Side-chain substitutions in a minibinder for a glutamine amidotransferase domain

The site on this Hahellaceae type 1 glutamine amidotransferase domain-containing protein mixes aromatic and aliphatic side chains with serines and charged groups. A binder has to cover the nonpolar surface without stranding polar groups away from water or a partner. All structures and binding outcomes here are computed, and none comes from an assay.

Target sequence: MADHILIVVSGHQTLGSSGEPTGWFCSEVSHPLEVFREAGFNVTFCSPQGGATKPDPGSLDRSDPLNSKLLDSKADMESLASTFKPEELDASAYKAIFFAGGHGTMWDFPDHAGLRKLIQSAYEAGNVVAAVCHGPAALVNATLSDGSYLVAGKDVTCFTDSEEAAVEKDDIVPFLLETRLRERGANVHTAPDFEVSVQVSDRLVTGQNPASAHATAQAVVDAVFKLPKRVVAHA

Starting binder, 72 residues: SNEEDKELATELYLELIDAKMAERFAAAQYDKLEEEGNVDEDIMEKLEALMEAAHDLQKALEKRREKVKARI

The two are predicted to dock like this:
């Protein structure tokens, strides 16, 4: 039986008061998907509300062959058009939960009770929780069963305040992600804007930006292979 | 054993997820052909049968998974 990874994408499509379209960032799905499948994992897609999701139109760079592969995959695009919602999923079935970024996440990840429950269940079951770019929006309110923040005292990264200013969305997003993670007690590490940065802190794996997506996914695979093997007893 | 039952429950869950996707894919194909007006009665009938079979499989998997979980 092949092990499974859950990829979570935003279903939110409007960039706040600007009215501009947004969604999940294409390479933050296409690169992790390739990395996970090459490592032998099957993937399930989830979004906060379930159902249809859309990529951020500005992320549809087909000069990236993995983006073209994803966008041309009828099966994968249909799965992303018909995502599961958190409440119908069993966190214990997935060796990792990976939160893809895109600005849409800033609206539908932070306060979603179903995502909080998935994260708590997966992490406390001993599995990997991961996020890249804006995907750490899912982590800002995530708690452990004792009520403490998951990110408190952890070494993490995320789309930085500097990167948000550089893309001129700092006045549009509901909060600055790096700042909010620091407020939750995280040890946030940042590289220069748009450079690759990945943090591994126990079973929490984070990547800074779209350029980090491939490396973050590889760090997830490495972290999963370090987990204790399941013992199959012959009763 | 409890560990064998946990593993079986996980396997049944993943099979259930696959059965749900099979139904959704068949439904999407049915809707696409209907919208395009390229309606072949036999193909549409086969797609409906596939959706029904996937749905029946979901019910059987749910029932078996519930029995296994009750042993944990």
């Amino acid at each position: 039986m092949a092990d499974h990874i859950l990829i979570v994408v935003s279903g939110h499509q409007t960039l706040g008061s600007s009215g501009e379209p947004t969604g999940w960032f294409c390479s933050e799905v296409s690169h992790p998907l390739e990395v996970f499948r090459e490592a032998g994992f099957n993937v399930t897609f989830c979004s906060p509300q379930g159902g249809a999701t859309k990529p951020d139109p500005g992320s549809l760079d087909r000069s990236d062959p993995l983006n073209s592969k994803l966008l041309d995959s009828k099966a994968d695009m249909e799965s992303l058009a018909s995502t599961f919602k958190p409440e119908e999923l069993d966190a214990s079935a997935y060796k990792a939960i990976f939160f893809a970024g895109g600005h849409g996440t800033m609206w539908d990840f932070p306060d979603h009770a179903g995502l909080r429950k998935l994260i708590q269940s997966a992490y406390e079951a001993g599995n990997v929780v991961a996020a890249v770019c804006h995907g750490p929006a899912a982590l800002v309110n995530a708690t452990l069963s004792d009520g403490s923040y998951l990110v408190a005292g952890k070494d993490v990264t995320c789309f930085t305040d500097s990167e948000e200013a550089a893309v001129e969305k700092d006045d549009i997003v509901p909060f600055l992600l790096e700042t909010r993670l620091r407020e939750r007690g995280a040890n946030v590490h940042t590289a220069p804007d748009f450079e690759v940065s990945v943090q591994v802190s126990d079973r929490l794996v984070t990547g800074q930006n779209p350029a980090s997506a491939h490396a973050t996914a590889q760090a997830v695979v490495d972290a999963v292979f370090k987990l204790p093997k399941r013992v199959v007893a012959h009763a | 054993s409890n560990e064998e039952d946990k593993e079986l429950a996980t396997e049944l869950y993943l099979e259930l997820i696959d059965a749900k996707m099979a139904e959704r894919f068949a439904a999407a194909q049915y809707d696409k052909l209907e919208e395009e007006g390229n309606v072949d009665e036999d193909i549409m009938e086969k797609l409906e049968a596939l959706m029904e079979a996937a749905h029946d499989l979901q019910k059987a998997l749910e029932k078996r998974r519930e029995k296994v979980k009750a042993r944990i």

The binder initially presents its first helix. Its Y13 and L14 lie near target A93, its I17, K20, M21 and R24 surround target F84, and its F25 and A28 meet target E78. From the second helix, R65 forms a salt bridge with target D90. Each candidate is built on and compared with the template, the best design so far.

1. In the calculations, L14S/K20I appears to boost binding. Serine gives up leucine's contacts with target M1, H4 and A93 and only grazes H4 and N42, while I20 rests against target F84 as lysine did. The binder shifts, and its K69 gains a salt bridge to target D90. Neither substitution can be credited separately, and both enter the template.

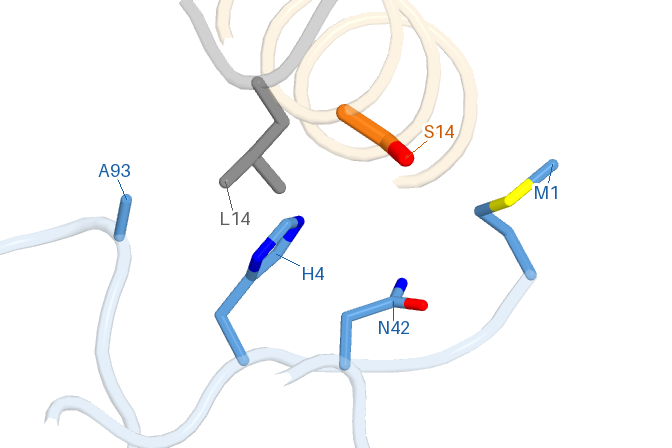
L14S near target M1, H4, N42 and A93, with the old side chain gray, the new one orange and target residues blue. Dashes in these pictures mark polar contacts in a single prediction; some don't hold up in repeat predictions, and the text doesn't count them.

2. Carrying E7R/E11Q/Y13R, the binder is predicted to bind far worse than the template. Beforehand, binder E7 and E11 lie by target M1, and Y13 contacts target H4, D90, A93 and Y94, hydrogen-bonding to the last. Afterward, the binder cannot be placed reliably. Losing the tyrosine is a plausible but unisolated cause. The template stays.

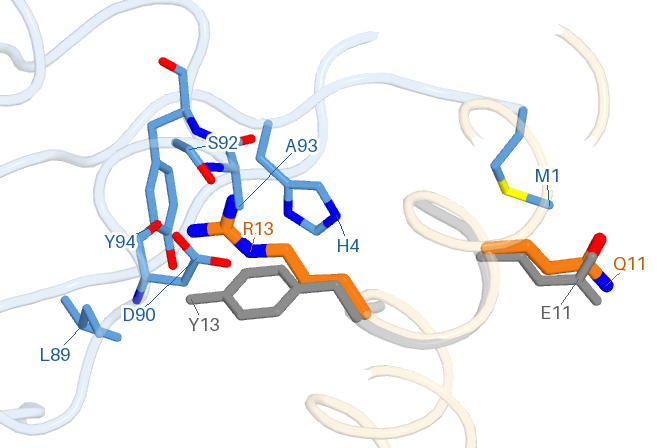
Y13R and E11Q, laid onto the template's pose, near target M1, D90, A93 and Y94.

3. The computed binding outcome for A28I, relative to the template, is a large loss. This first-helix alanine has no lasting target contact, and isoleucine merely brushes target S82. The contacts do not explain the drop, and the substitution is set aside.

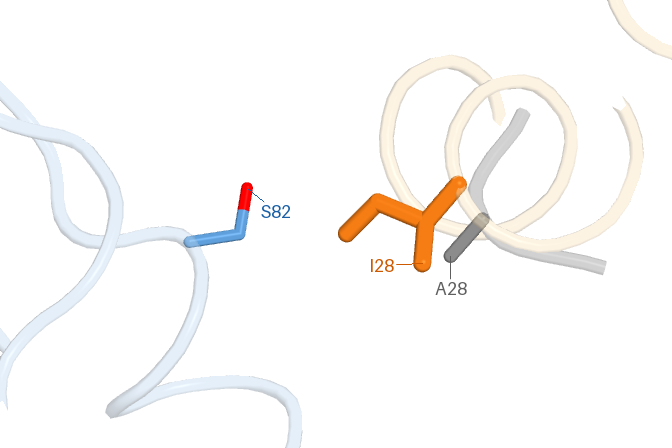
A28I beside target S82.

4. The S14F candidate's affinity is estimated to be higher than the template's. Where serine hardly reached the surface, phenylalanine lies against target H4, A93 and Y94, probably filling space beside the target's rings. The pose shifts, separating binder Y13 from target H4 and breaking the salt bridge from binder K69. F14 joins the template.

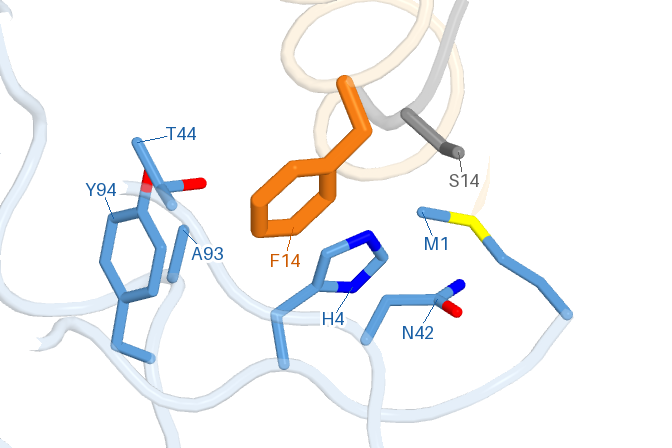
S14F with target H4, A93 and Y94.

5. All told, the M21Q/A28I candidate is modelled to bind about as well as the template. Methionine's contacts with target S79 and F84 give way to a glutamine hydrogen bond to the target S82 backbone, while I28 skims target A81 and S82. Binder R24 loses its own bond to that backbone and its F84 contact, so gains and losses may cancel. Neither substitution is kept.

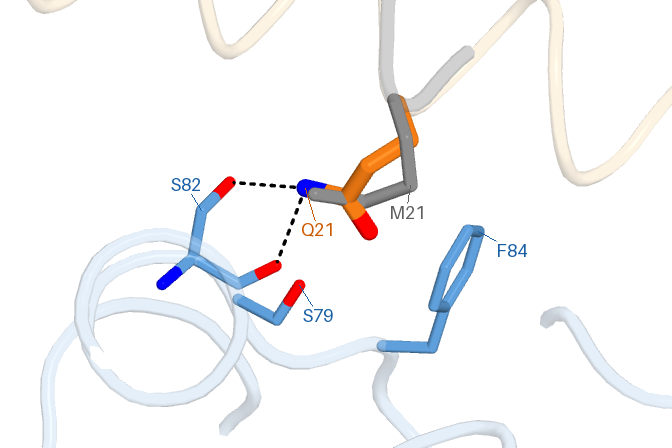
M21Q with target S79, S82 and F84.

6. Taken as a pair, I20K/A28I may well leave predicted binding as tight as the template's. Lysine retains the contact with target F84, presumably through its methylene groups, and I28 now reaches target E78. The earlier penalty for I28 therefore seems to depend on its surroundings. The template is unchanged.

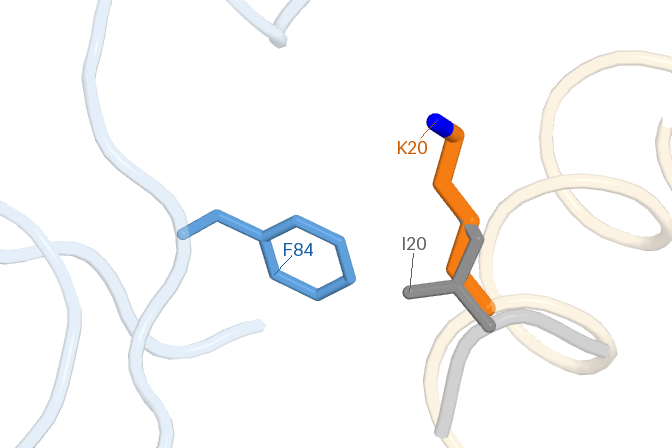
I20K beside target F84.

7. Per the calculations, S1N/A28R appears to be neutral. Neither original residue engages the target. Now terminal N1 grazes target H234 and R28 forms a salt bridge with target E78, while binder R24 loses its hydrogen bond to target S82. The new ion pair may only offset that loss, and neither substitution advances.

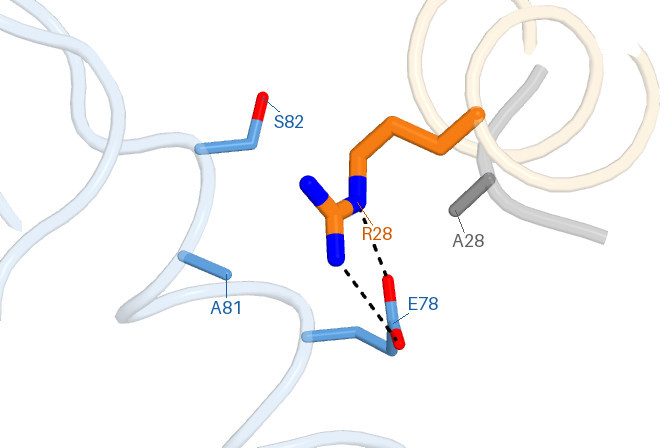
A28R with target E78, A81 and S82.

8. Carrying F14W/R24L, the binder is expected to bind far worse than the template, and no dependable pose emerges. Tryptophan may be too bulky for the place F14 occupies beside target H4, A93 and Y94. Leucine cannot reproduce arginine's salt bridge to target E88 or its hydrogen bond to S82. Either could be responsible, and both are dropped.

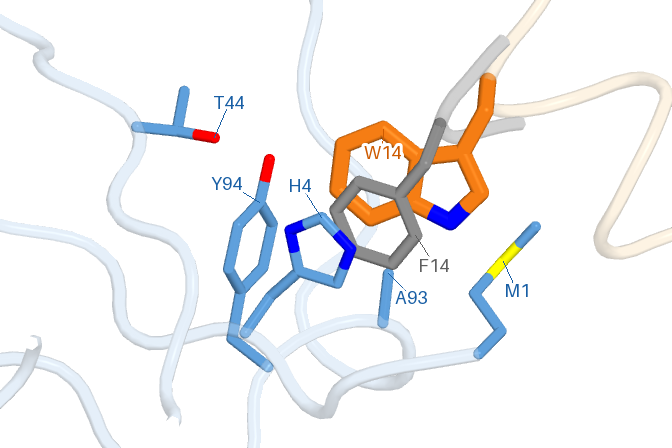
F14W near target H4, T44, A93 and Y94.

9. The predicted outcome for M21Q alone, against the template, is a wash. Glutamine only brushes target S79 and F84, which methionine covered, and binder R24 again loses its S82 hydrogen bond and F84 contact. Methionine's nonpolar contact thus seems dispensable, though the template retains it.

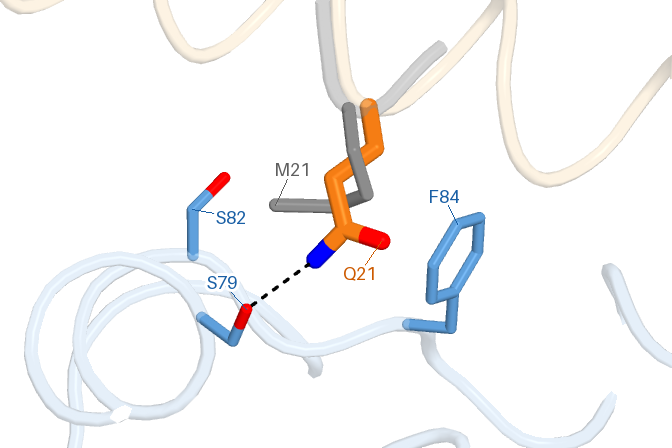
M21Q near target S79, S82 and F84.

10. The Y13M candidate's affinity is estimated to be far below the template's. Methionine touches target L89, D90 and Y94 but loses A93 and tyrosine's hydrogen bonds to Y94 and the D90 backbone. The salt bridge from binder R24 to target E88 also disappears. Nonpolar bulk apparently cannot replace a ring bearing a hydroxyl, so Y13 stays.

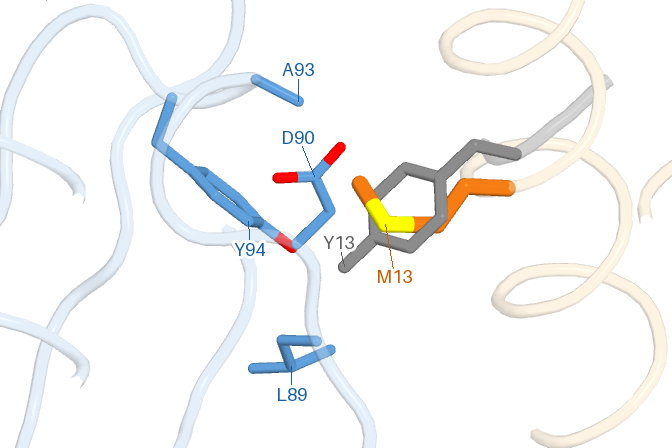
Y13M with target L89, D90, A93 and Y94.

11. All told, the F14L candidate is predicted to bind much more weakly. Leucine keeps the contact with target H4 but loses A93 and Y94, although binder T10 picks up A93. The broader, flat phenyl ring probably spans this patch better, and it remains in the template.

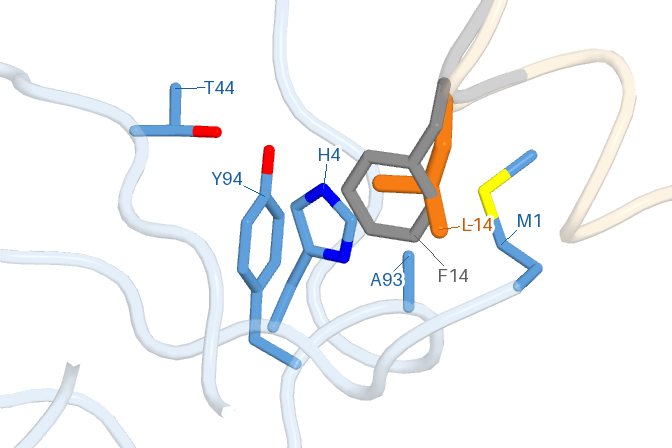
F14L with target H4, A93 and Y94.

12. Taken alone, F25I may well match the template in computed affinity. Isoleucine lies against target E78 just as phenylalanine does, suggesting that this contact needs no ring. Binder T10 gains target M1, while R24 loses its hydrogen bond to target S82. F25 is retained.

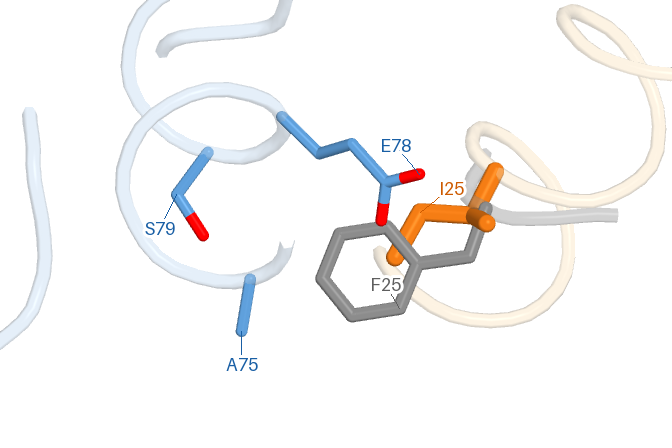
F25I with target A75, E78 and S79.

13. In the model, S1H appears to be neutral. Neither serine nor histidine at the binder's N-terminus holds a contact with the target, which likely explains the indifference. The template stands.

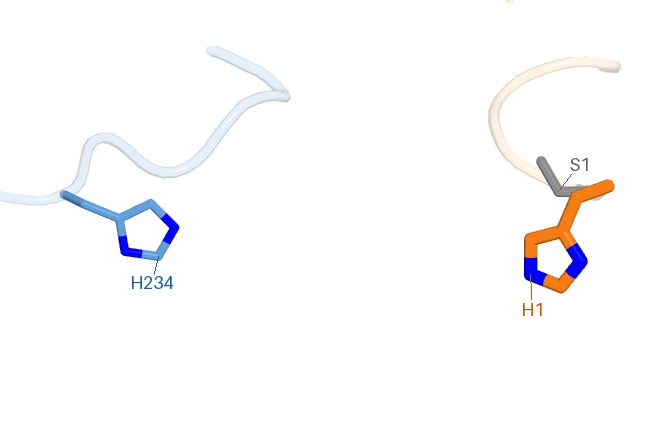
S1H and target H234.

14. Carrying E4P, the binder is predicted to bind like the template. A marginal contact between glutamate and target H234 disappears. Proline usually disrupts helices, but is probably tolerated this close to the start of one. It is not adopted.

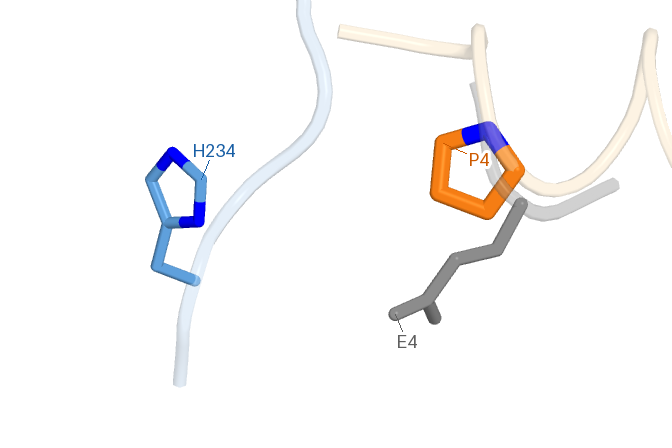
E4P and target H234.

15. The modelled outcome for T10I, relative to the template, is essentially no change. This first-helix threonine has no persistent partner, and isoleucine only just reaches target R230, presumably burying little extra surface. T10 stays.

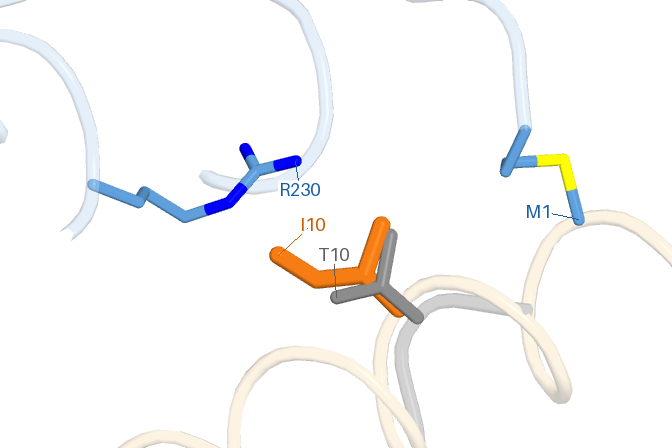
T10I with target M1 and R230.

16. The M21Q/A28I/Q29D candidate's affinity is estimated to be higher than the template's. Q21 hydrogen-bonds to target S79 and keeps contact with F84, I28 meets target E78, and binder R24 loses its S82 hydrogen bond. Position 29, previously unengaged, forms a salt bridge with target K74 despite the like charge of nearby E78. Candidate 5 lacks only Q29D, so aspartate appears to make the difference in this combination, perhaps also by settling its neighbours. All three enter the template.

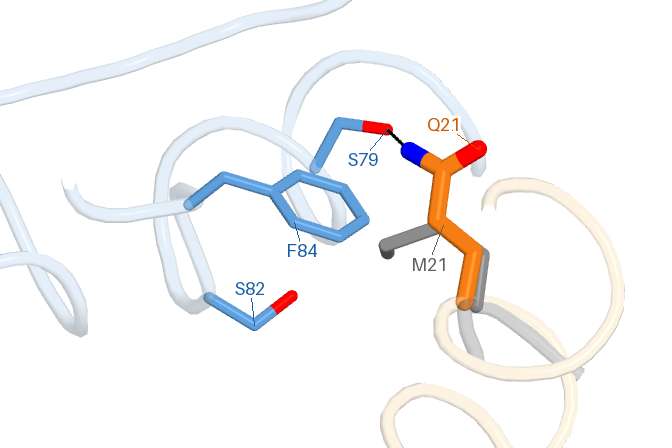
M21Q alongside target S79, S82 and F84.

17. All told, the I17L/F25H/R65N candidate is expected to bind much as the template does. L17 keeps target F84 and adds L89, which binder Y13 relinquishes. H25 keeps target E78 and S79, adds A75, and hydrogen-bonds to the S79 side chain and backbone. N65 forfeits the salt bridge to target D90, possibly cancelling these gains. None is carried forward.

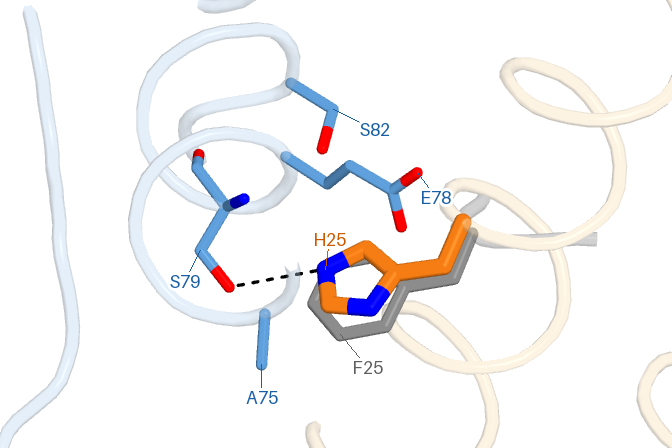
F25H with target A75, E78, S79 and S82.

Candidate 16 is the best design overall and is predicted to bind far better than the starting binder, from which it differs by L14F/K20I/M21Q/A28I/Q29D.

Final sequence: SNEEDKELATELYFELIDAIQAERFAAIDYDKLEEEGNVDEDIMEKLEALMEAAHDLQKALEKRREKVKARI

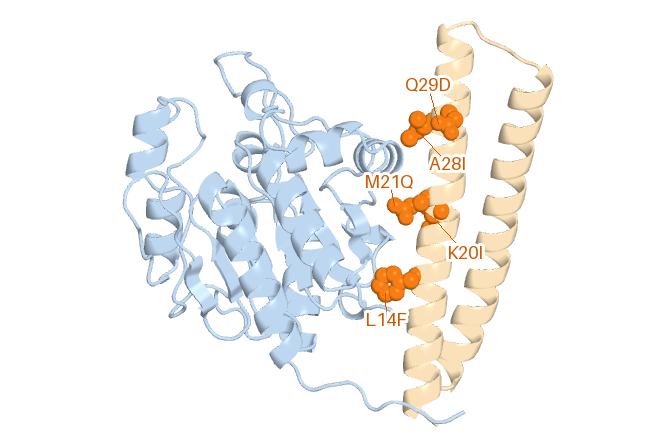
The final complex, with the target pale blue, the binder pale orange and side chains that differ from the start as orange spheres.

The predictions favor a helix anchored by adjacent aromatics: tyrosine at binder position 13, hydrogen-bonded to target Y94 and the D90 backbone, and phenylalanine at 14, spanning target H4, A93 and Y94. Binder positions 17, 20, 21 and 24 cover target F84 with aliphatic carbon, and 21 accepts methionine or glutamine. The favored design also pairs charges, setting binder R24, D29 and R65 against target E88, K74 and D90 respectively, with the benefit of D29 seen only alongside Q21 and I28.

Binder positions 1, 4, 10 and 25 tolerate the substitutions tried, and an added contact does not by itself raise predicted affinity. The predictions argue against methionine at 13 and against leucine or serine in place of F14. They also disfavor E7R/E11Q/Y13R and F14W/R24L as combinations, and accept isoleucine at 28 only in some backgrounds.